A binder for this site on a bacterial GIY-YIG domain-containing protein had to cover a chemically mixed surface. Aromatic side chains projected from loops, aliphatic and aromatic groups lined strands, and a helical stretch was rich in lysine and arginine. The problem was to bury the nonpolar parts while giving nearby charges and backbone groups suitable partners.

Target sequence: MQNREYYLYITMNWYRTVIYVGVTGNLDVRMAQHKSREVNGFTSKYFIDRLVYYETFQYVYDAIEREKQIKRWSRSKKLNLIKTINPKLEDLSTPSR

Starting binder, an 84-residue minibinder: GLEEELEIYKENRLEVVNGLELQKALTKELIEEIRNSGRSKESVKAIIKQVKELAKEKINMHKKAIKEYEAEIEETKEKIKAAQ

Predicted structure:
């Protein structure tokens, strides 16, 4: 029996030209990997993906099935889903604003 | 239908392909910024190595997504053929 949460997540690159859909068992760790800040003082914005949407699941198969469903959608349908909770496409992993 | 799904997958694949090309261009821009930073040659070389490793990770992510859409495209083409 697992006590972990699983996440379907959606990210967009810095210029919002590509939508990525994925599943993770640890959203905070996954988002930290996308926000590498250790390039010796250089901004890593070129490698940052913004977390624009996520859903939480108790069972990993449910998250995977949701991922497959969303990946099959057009860009506009994916954007419509994201905008139901995040109309400005802001980075949801950014601390408190 | 199946033909509409096929077009969606082709468009999704193209989006990722264009994203891959953008990522390559942005990586070149960052490397140029590092070269012009005024840091020592040794420091610049080490930093560029880190940037190239991060860029490789992003490139591989794009390539994986492209392969996934290519598989969807082929699967959908076979479904269309089987329905004829």
């Amino acid at each position: 029996m697992q006590n972990r949460e699983y996440y379907l997540y959606i990210t967009m690159n810095w210029y919002r030209t590509v939508i990525y859909v994925g599943v993770t068992g640890n959203l905070d760790v996954r988002m930290a990997q996308h926000k590498s800040r250790e390039v010796n003082g250089f901004t890593s914005k070129y490698f940052i993906d913004r977390l624009v949407y996520y859903e939480t699941f108790q069972y990993v198969y449910d998250a995977i099935e949701r991922e497959k469903q969303i990946k099959r959608w057009s860009r506009s349908k994916k954007l419509n889903l994201i905008k139901t909770i995040n109309p400005k496409l802001e980075d949801l992993s950014t601390p408190s604003r | 239908g199946l033909e509409e799904e096929l077009e969606i997958y082709k468009e999704n694949r193209l989006e990722v392909v264009n994203g891959l090309e953008l990522q390559k261009a942005l990586t070149k821009e960052l490397i140029e910024e590092i070269r012009n930073s005024g840091r020592s040659k040794e420091s610049v070389k080490a930093i560029i190595k880190q940037v190239k490793e991060l860029a490789k990770e992003k490139i591989n992510m794009h390539k994986k997504a492209i392969k996934e859409y290519e598989a969807e495209i082929e699967e959908t083409k076979e479904k269309i053929k089987a329905a004829q």

The binder met the target through two helices and their connecting loop. Each variant was made from the current lead, initially the starting binder, and compared with it. All structures and binding effects here are computed estimates that experiments would have to confirm.

## Leu26Trp

Relative to the current lead, Leu26Trp weakened the predicted association with the target. In the binder's first helix, tryptophan lay against target Tyr15 and Tyr46, just as leucine had. Elsewhere, binder Asn12 lost its hydrogen bond to the target Lys71 backbone, and binder His62 its packing against target Tyr20. The bulkier ring may have disturbed the fit without finding new partners.

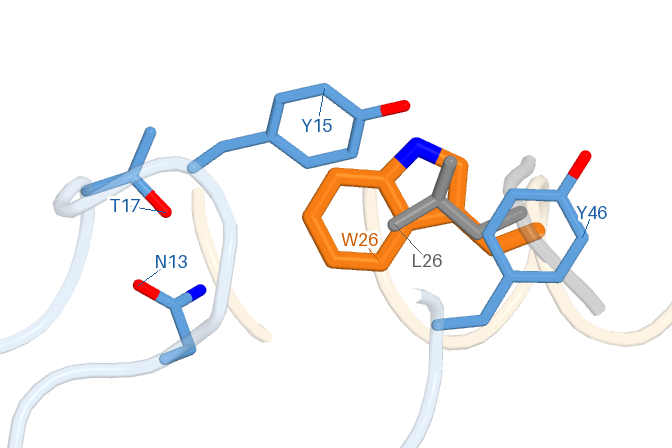
Leu26Trp near target Tyr15 and Tyr46, with the old side chain in gray, the new one in orange and target residues in blue. Dashes in these pictures mark polar contacts in a single prediction; the description keeps to bonds found in a majority of the models.

## Glu33Asp

The Glu33Asp variant was predicted to be a weaker binder than the current lead. Glutamate in the first helix had rested against target Phe42, whereas aspartate made no lasting contact. With one methylene fewer, it probably could not reach the ring. New contacts from the second helix to target Val39 and Arg37 did not compensate.

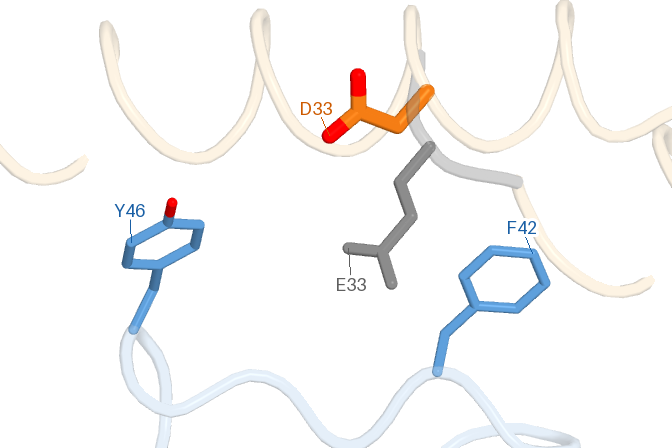
Glu33Asp beside target Phe42 and Tyr46.

## Glu29Tyr + Met61Ser

The Glu29Tyr + Met61Ser change seemed to hurt predicted binding. In the first helix, Tyr29 leaned on target Tyr46, which glutamate had only grazed. In the second, the small, polar Ser61 gave up methionine's contact with target Tyr20. Binder Glu15 and His62 also lost hydrogen bonds, and Glu33 left target Phe42. Uncovering Tyr20 was a plausible cost, but neither mutation was tested alone.

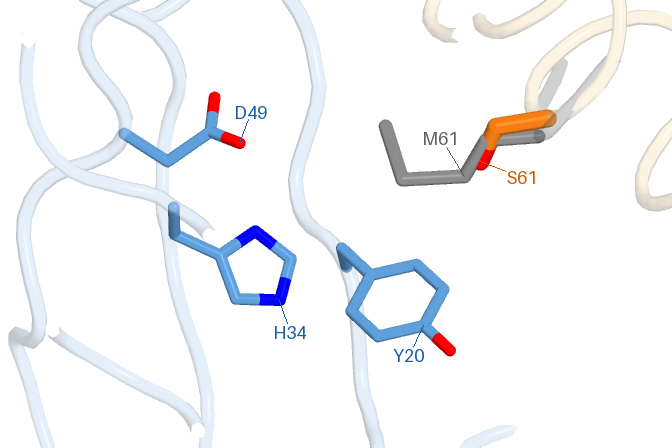
Met61Ser near target Tyr20, His34 and Asp49.

## Glu15Leu

Glu15Leu greatly destabilized the modelled complex. Glutamate in the first helix had lain against target Val18, hydrogen-bonded to the Ile19 backbone and formed a salt bridge with Arg75. With leucine, the binder could not be placed reliably. A hydrocarbon side chain can supply neither polar interaction, which probably explained the loss.

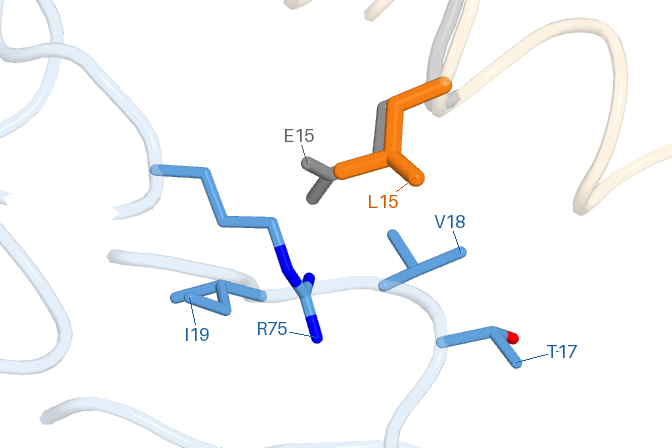
Glu15Leu, laid onto the earlier design's pose, with target Val18, Ile19 and Arg75.

## Val16Phe

Val16Phe likely gave a better binder than the current lead, according to the prediction. Valine in the first helix had scarcely reached target Val18, while phenylalanine met both Val18 and Tyr20. The larger ring presumably covered more of this nonpolar strand surface. Binder Leu54 also gained contact with target Arg37, although His62 let go of Tyr20. This variant became the current lead.

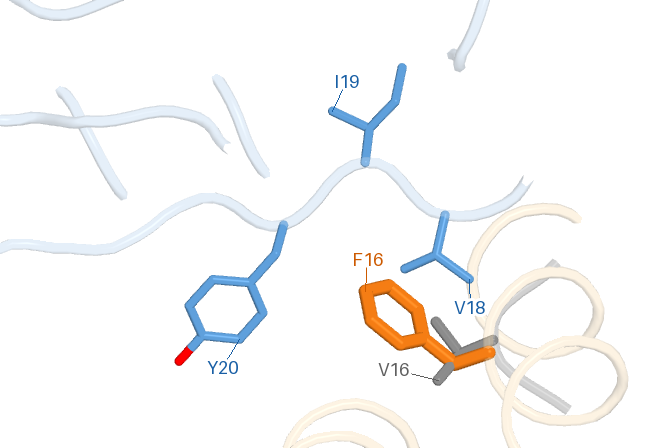
Val16Phe with target Val18, Ile19 and Tyr20.

## Arg39Lys + Ala65Gln

In predicted binding, Arg39Lys + Ala65Gln made the binder superior to the current lead. In the loop, Lys39 kept arginine's contact with target Phe42 but not its hydrogen bond to the Asn40 backbone. In the second helix, Gln65 reached target Tyr20, which alanine had not, while binder Phe16 lost contact with that ring. Glutamine's length may have helped, though the credit could not be divided. Both mutations were carried forward.

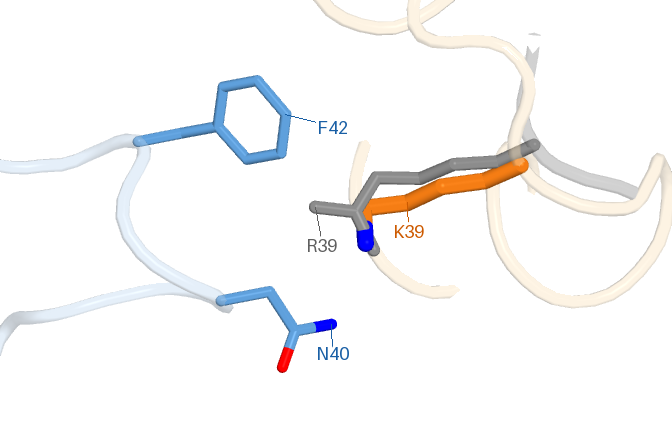
Arg39Lys beside target Asn40 and Phe42.

## Glu15Tyr + Phe16Val

Relative to the current lead, Glu15Tyr + Phe16Val sharply weakened the predicted association. The binder adopted a different pose, with its new tyrosine against target Asn13, Tyr15, Val18, Tyr46 and Phe47, and without glutamate's bonds to Ile19 and Arg75. Val16 still touched target Val18. Losing the carboxylate probably released the original pose, although undoing the earlier Val16Phe may have contributed.

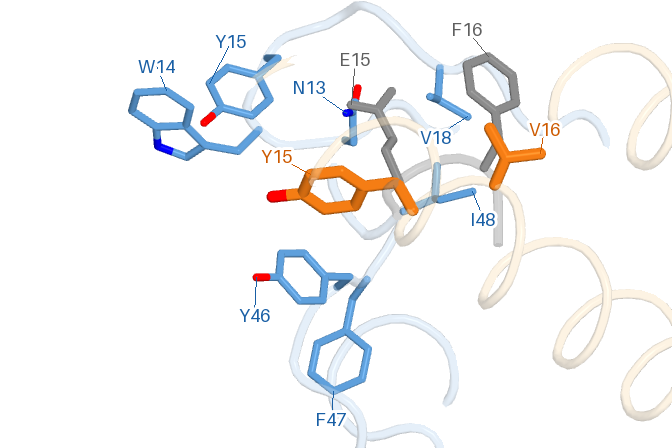
Glu15Tyr + Phe16Val, with the old binder laid onto the new pose, near target Tyr15, Val18, Tyr46 and Phe47.

## Ile8Leu + Phe16Leu

The Ile8Leu + Phe16Leu variant was predicted to be a much weaker binder than the current lead. In the first helix, Leu8 kept isoleucine's contact with target Ser74, but Leu16 only brushed Val18 and Ile19, where phenylalanine had sat against Val18. Binder Met61 gained contact with target His34, and Gln65 a hydrogen bond to the Val21 backbone. Losing the ring was a plausible cause, but Ile8Leu could not be excluded.

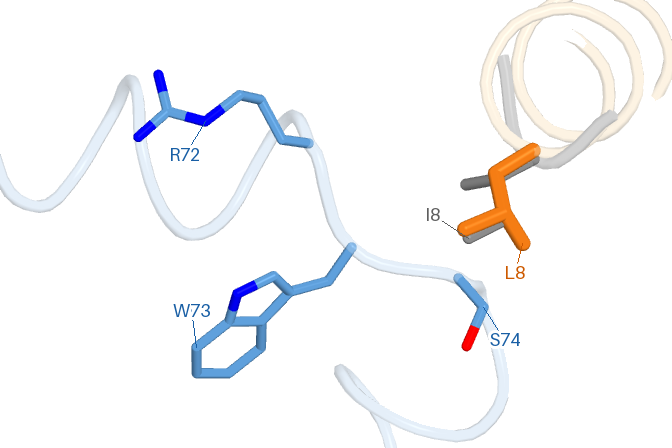
Ile8Leu near target Arg72, Trp73 and Ser74.

## Glu57Tyr + Gln65Leu

The Glu57Tyr + Gln65Leu change, both in the second helix, seemed to hurt in the prediction. Glu57 had formed a salt bridge with target Arg37, whereas the neutral tyrosine found no stable partner. Leu65 preserved glutamine's contact with target Tyr20. The missing charge pair was the more obvious suspect, though it was not isolated. New contacts from binder Asn12 and Gln23 did not offset the loss.

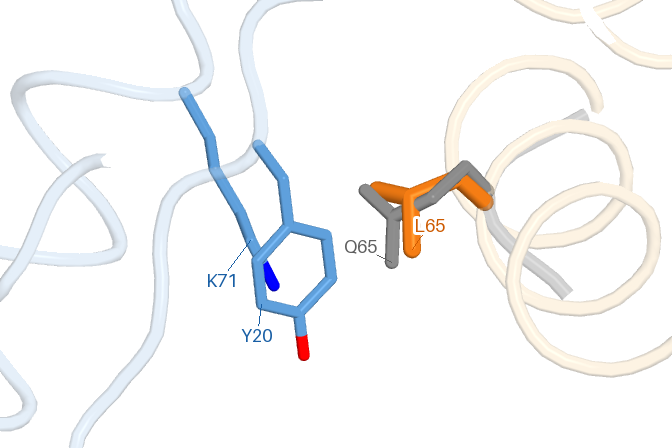
Gln65Leu with target Tyr20 and Lys71.

## Ile47Ala

Ile47Ala left the predicted stability of the complex about the same. Isoleucine in the second helix had touched target Val39, Asn40 and Phe42, and alanine retained only Phe42. The extra reach along this target loop apparently added little. The current lead kept its isoleucine.

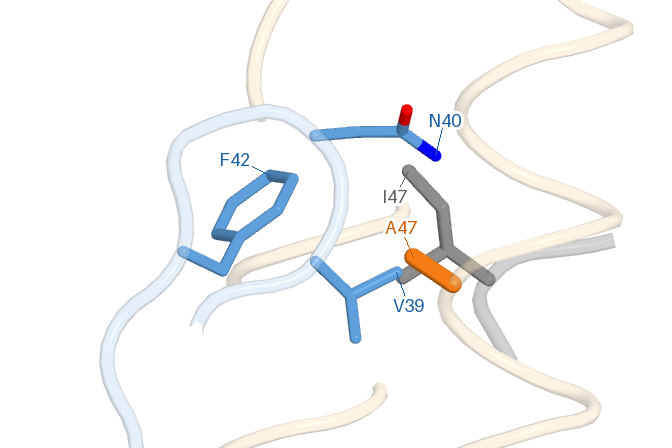
Ile47Ala with target Val39, Asn40 and Phe42.

## Glu15Val

Glu15Val likely made a far poorer binder than the current lead, as modelled. No dependable pose emerged. Valine is short, branched and nonpolar, and could not reproduce glutamate's bonds to the target Ile19 backbone and Arg75. As with leucine, hydrophobic character was apparently no substitute.

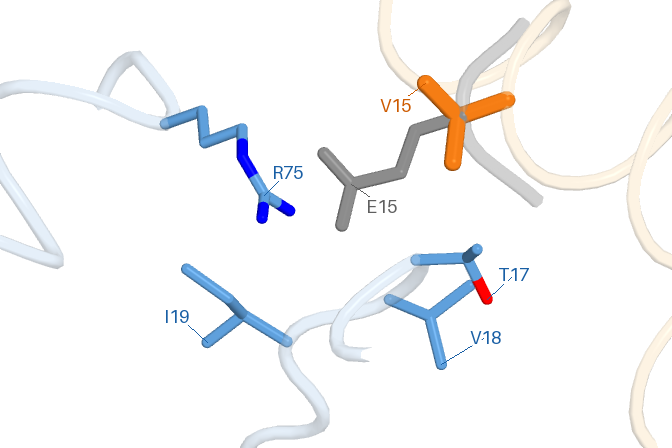
Glu15Val, laid onto the earlier design's pose, with target Val18, Ile19 and Arg75.

## Asn60Asp

Asn60Asp presumably made the binder superior to the current lead in computed binding. Neither side chain at this second-helix position held a contact with the target. Elsewhere, binder Gln23 gained a hydrogen bond to the target Tyr46 backbone, while Val51 and Ala55 drew away from Phe47. These contacts did not clearly explain the gain, although added negative charge might suit a site with many basic residues. The mutation joined the current lead.

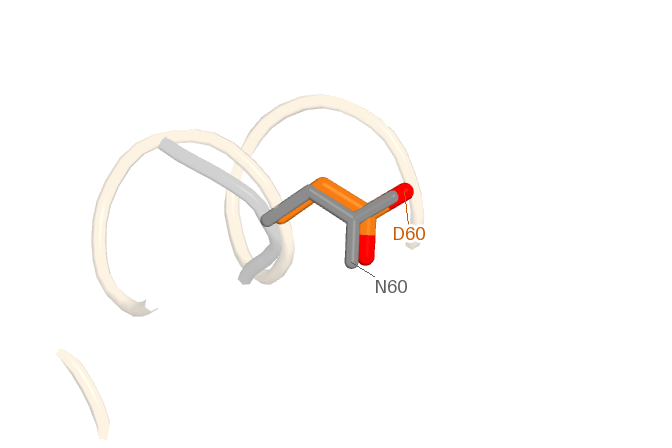
Asn60Asp, with no target residue close enough to be drawn.

## Leu30Asn

Relative to the current lead, Leu30Asn greatly weakened the modelled association. Leucine in the first helix had nestled among target Phe42, Tyr46 and Phe47. With asparagine the pose shifted, leaving that side chain against target Val60 and Ile64. Binder Gln23 lost its hydrogen bond, and Val51 its contact with target Val39. A polar amide is costly to bury and probably could not hold the aromatic cluster.

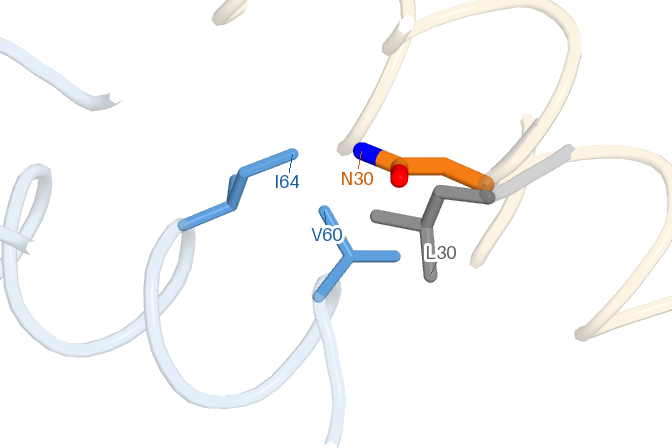
Leu30Asn, with the old binder laid onto the new pose, beside target Val60 and Ile64.

## Asn12Glu

The Asn12Glu variant was predicted to be a far weaker binder than the current lead. Asparagine in the first helix had hydrogen-bonded to the backbone of target Lys71 and Trp73, and with glutamate the complex had no trustworthy arrangement. An amide can both donate and accept hydrogen bonds, whereas the longer carboxylate only accepts. That difference probably mattered more than attraction to the surrounding positive charges.

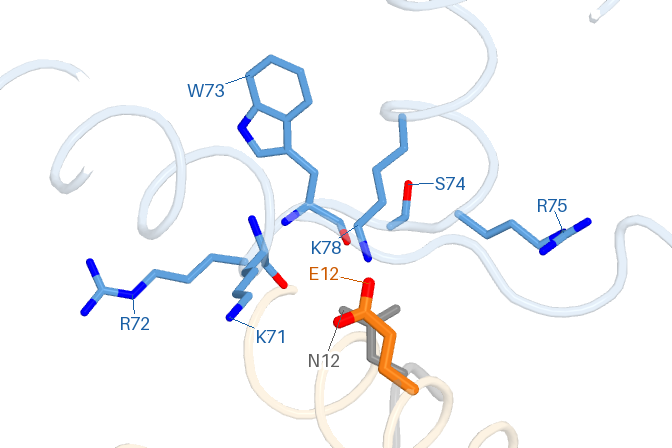
Asn12Glu, laid onto the earlier design's pose, with target Lys71, Trp73, Arg75 and Lys78.

## Lys58Met

The Lys58Met change seemed to hurt the computed binding. Lysine in the second helix had lain along target Phe47 and formed a salt bridge with Asp49. Methionine kept only the ring contact, suggesting that the charged tip contributed. Binder Ile47 and Val51 also lost contact with target Phe42 and Val39, respectively, while Leu22 gained target Thr17.

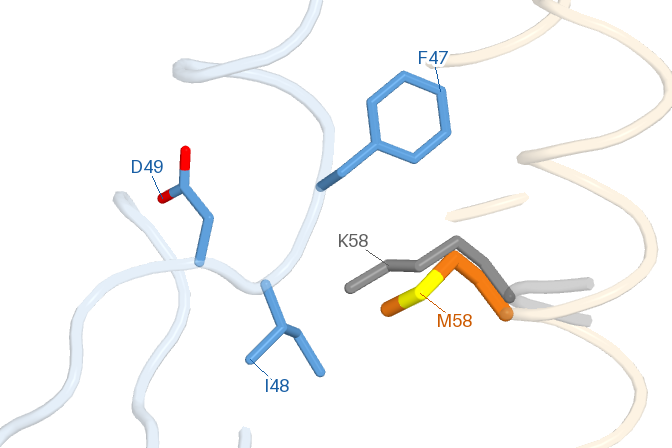
Lys58Met with target Phe47 and Asp49.

## Ala55Met

Ala55Met left the modelled complex about as stable as before. Both side chains at this second-helix position only skimmed target Phe47, although binder Val51 regained contact with it. The added length apparently buried little more target surface, and the mutation was not kept.

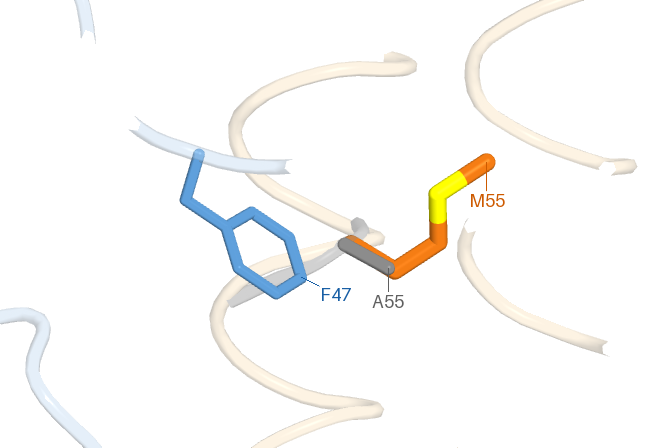
Ala55Met near target Phe47.

## Glu72Gly

Glu72Gly was predicted to give a much poorer binder than the current lead. The binder's glutamate had formed a salt bridge with target Arg72, which glycine could not replace. Binder Gln23 also lost its hydrogen bond, despite new contacts from Asn12 and Leu22. Glycine favors helices poorly, so a loosened second helix may have compounded the loss of charge.

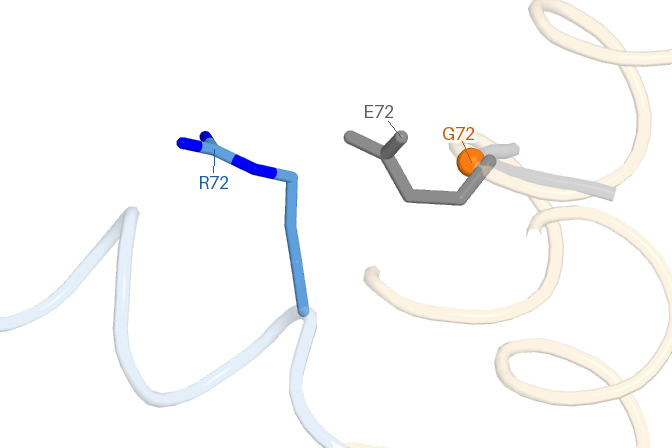
Glu72Gly opposite target Arg72.

## Glu15Ser

In terms of predicted binding, Glu15Ser made the binder far inferior to the current lead. Serine only grazed target Thr17 and Val18, and glutamate's bonds to Ile19 and Arg75 disappeared. Binder Asn12 traded its hydrogen bond to the target Lys71 backbone for one to Lys78, and Val51 regained target Phe47. Polarity alone was evidently insufficient: like leucine, tyrosine and valine, serine lacked a carboxylate.

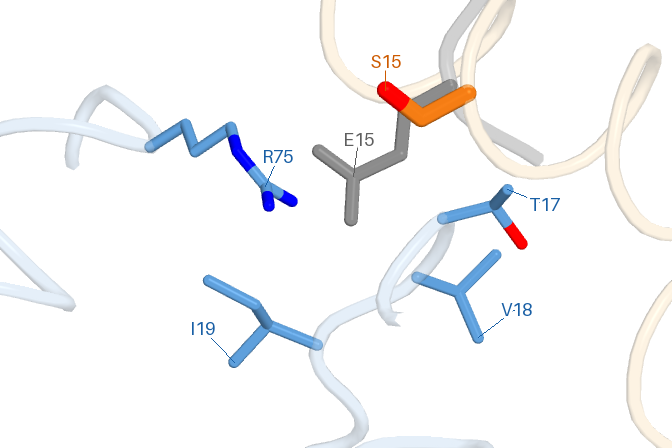
Glu15Ser with target Thr17, Val18, Ile19 and Arg75.

## What the predictions favored

The best design carried Val16Phe + Arg39Lys + Asn60Asp + Ala65Gln. It was predicted to bind far better than the starting binder, with a confidently modelled interface.

Final sequence: GLEEELEIYKENRLEFVNGLELQKALTKELIEEIRNSGKSKESVKAIIKQVKELAKEKIDMHKKQIKEYEAEIEETKEKIKAAQ

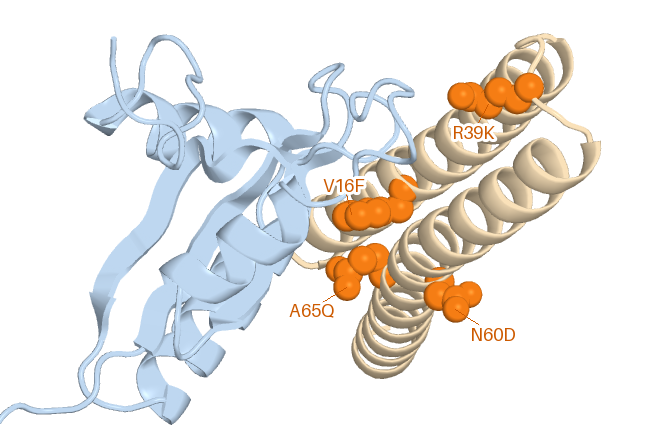
The final complex, with the target in pale blue, the binder in pale orange and side chains that differ from the start as orange spheres.

The predictions favored precise polar anchors in the binder's first helix: glutamate at position 15 for target Arg75 and the Ile19 backbone, and asparagine at 12 for the Lys71 and Trp73 backbone. They also favored nonpolar cover, with leucine at 30 among target Phe42, Tyr46 and Phe47, and phenylalanine at 16 over Val18. Leucine was preferred to tryptophan at 26, and glutamate to aspartate at 33.

In the second helix, the favored charge pairs were binder Lys58 with target Asp49, Glu72 with target Arg72 and, less certainly, Glu57 with target Arg37. Binder Asp60 was preferred without direct contact. Long side chains at 61 and 65 covered target Tyr20, though neither was tested alone, and size mattered little in the mutations tried at 47 and 55.

The predictions argued against replacing either polar anchor, putting a polar group into the aromatic cluster, removing salt bridges or introducing glycine into a helix. Extra bulk was favored only where it reached more target surface.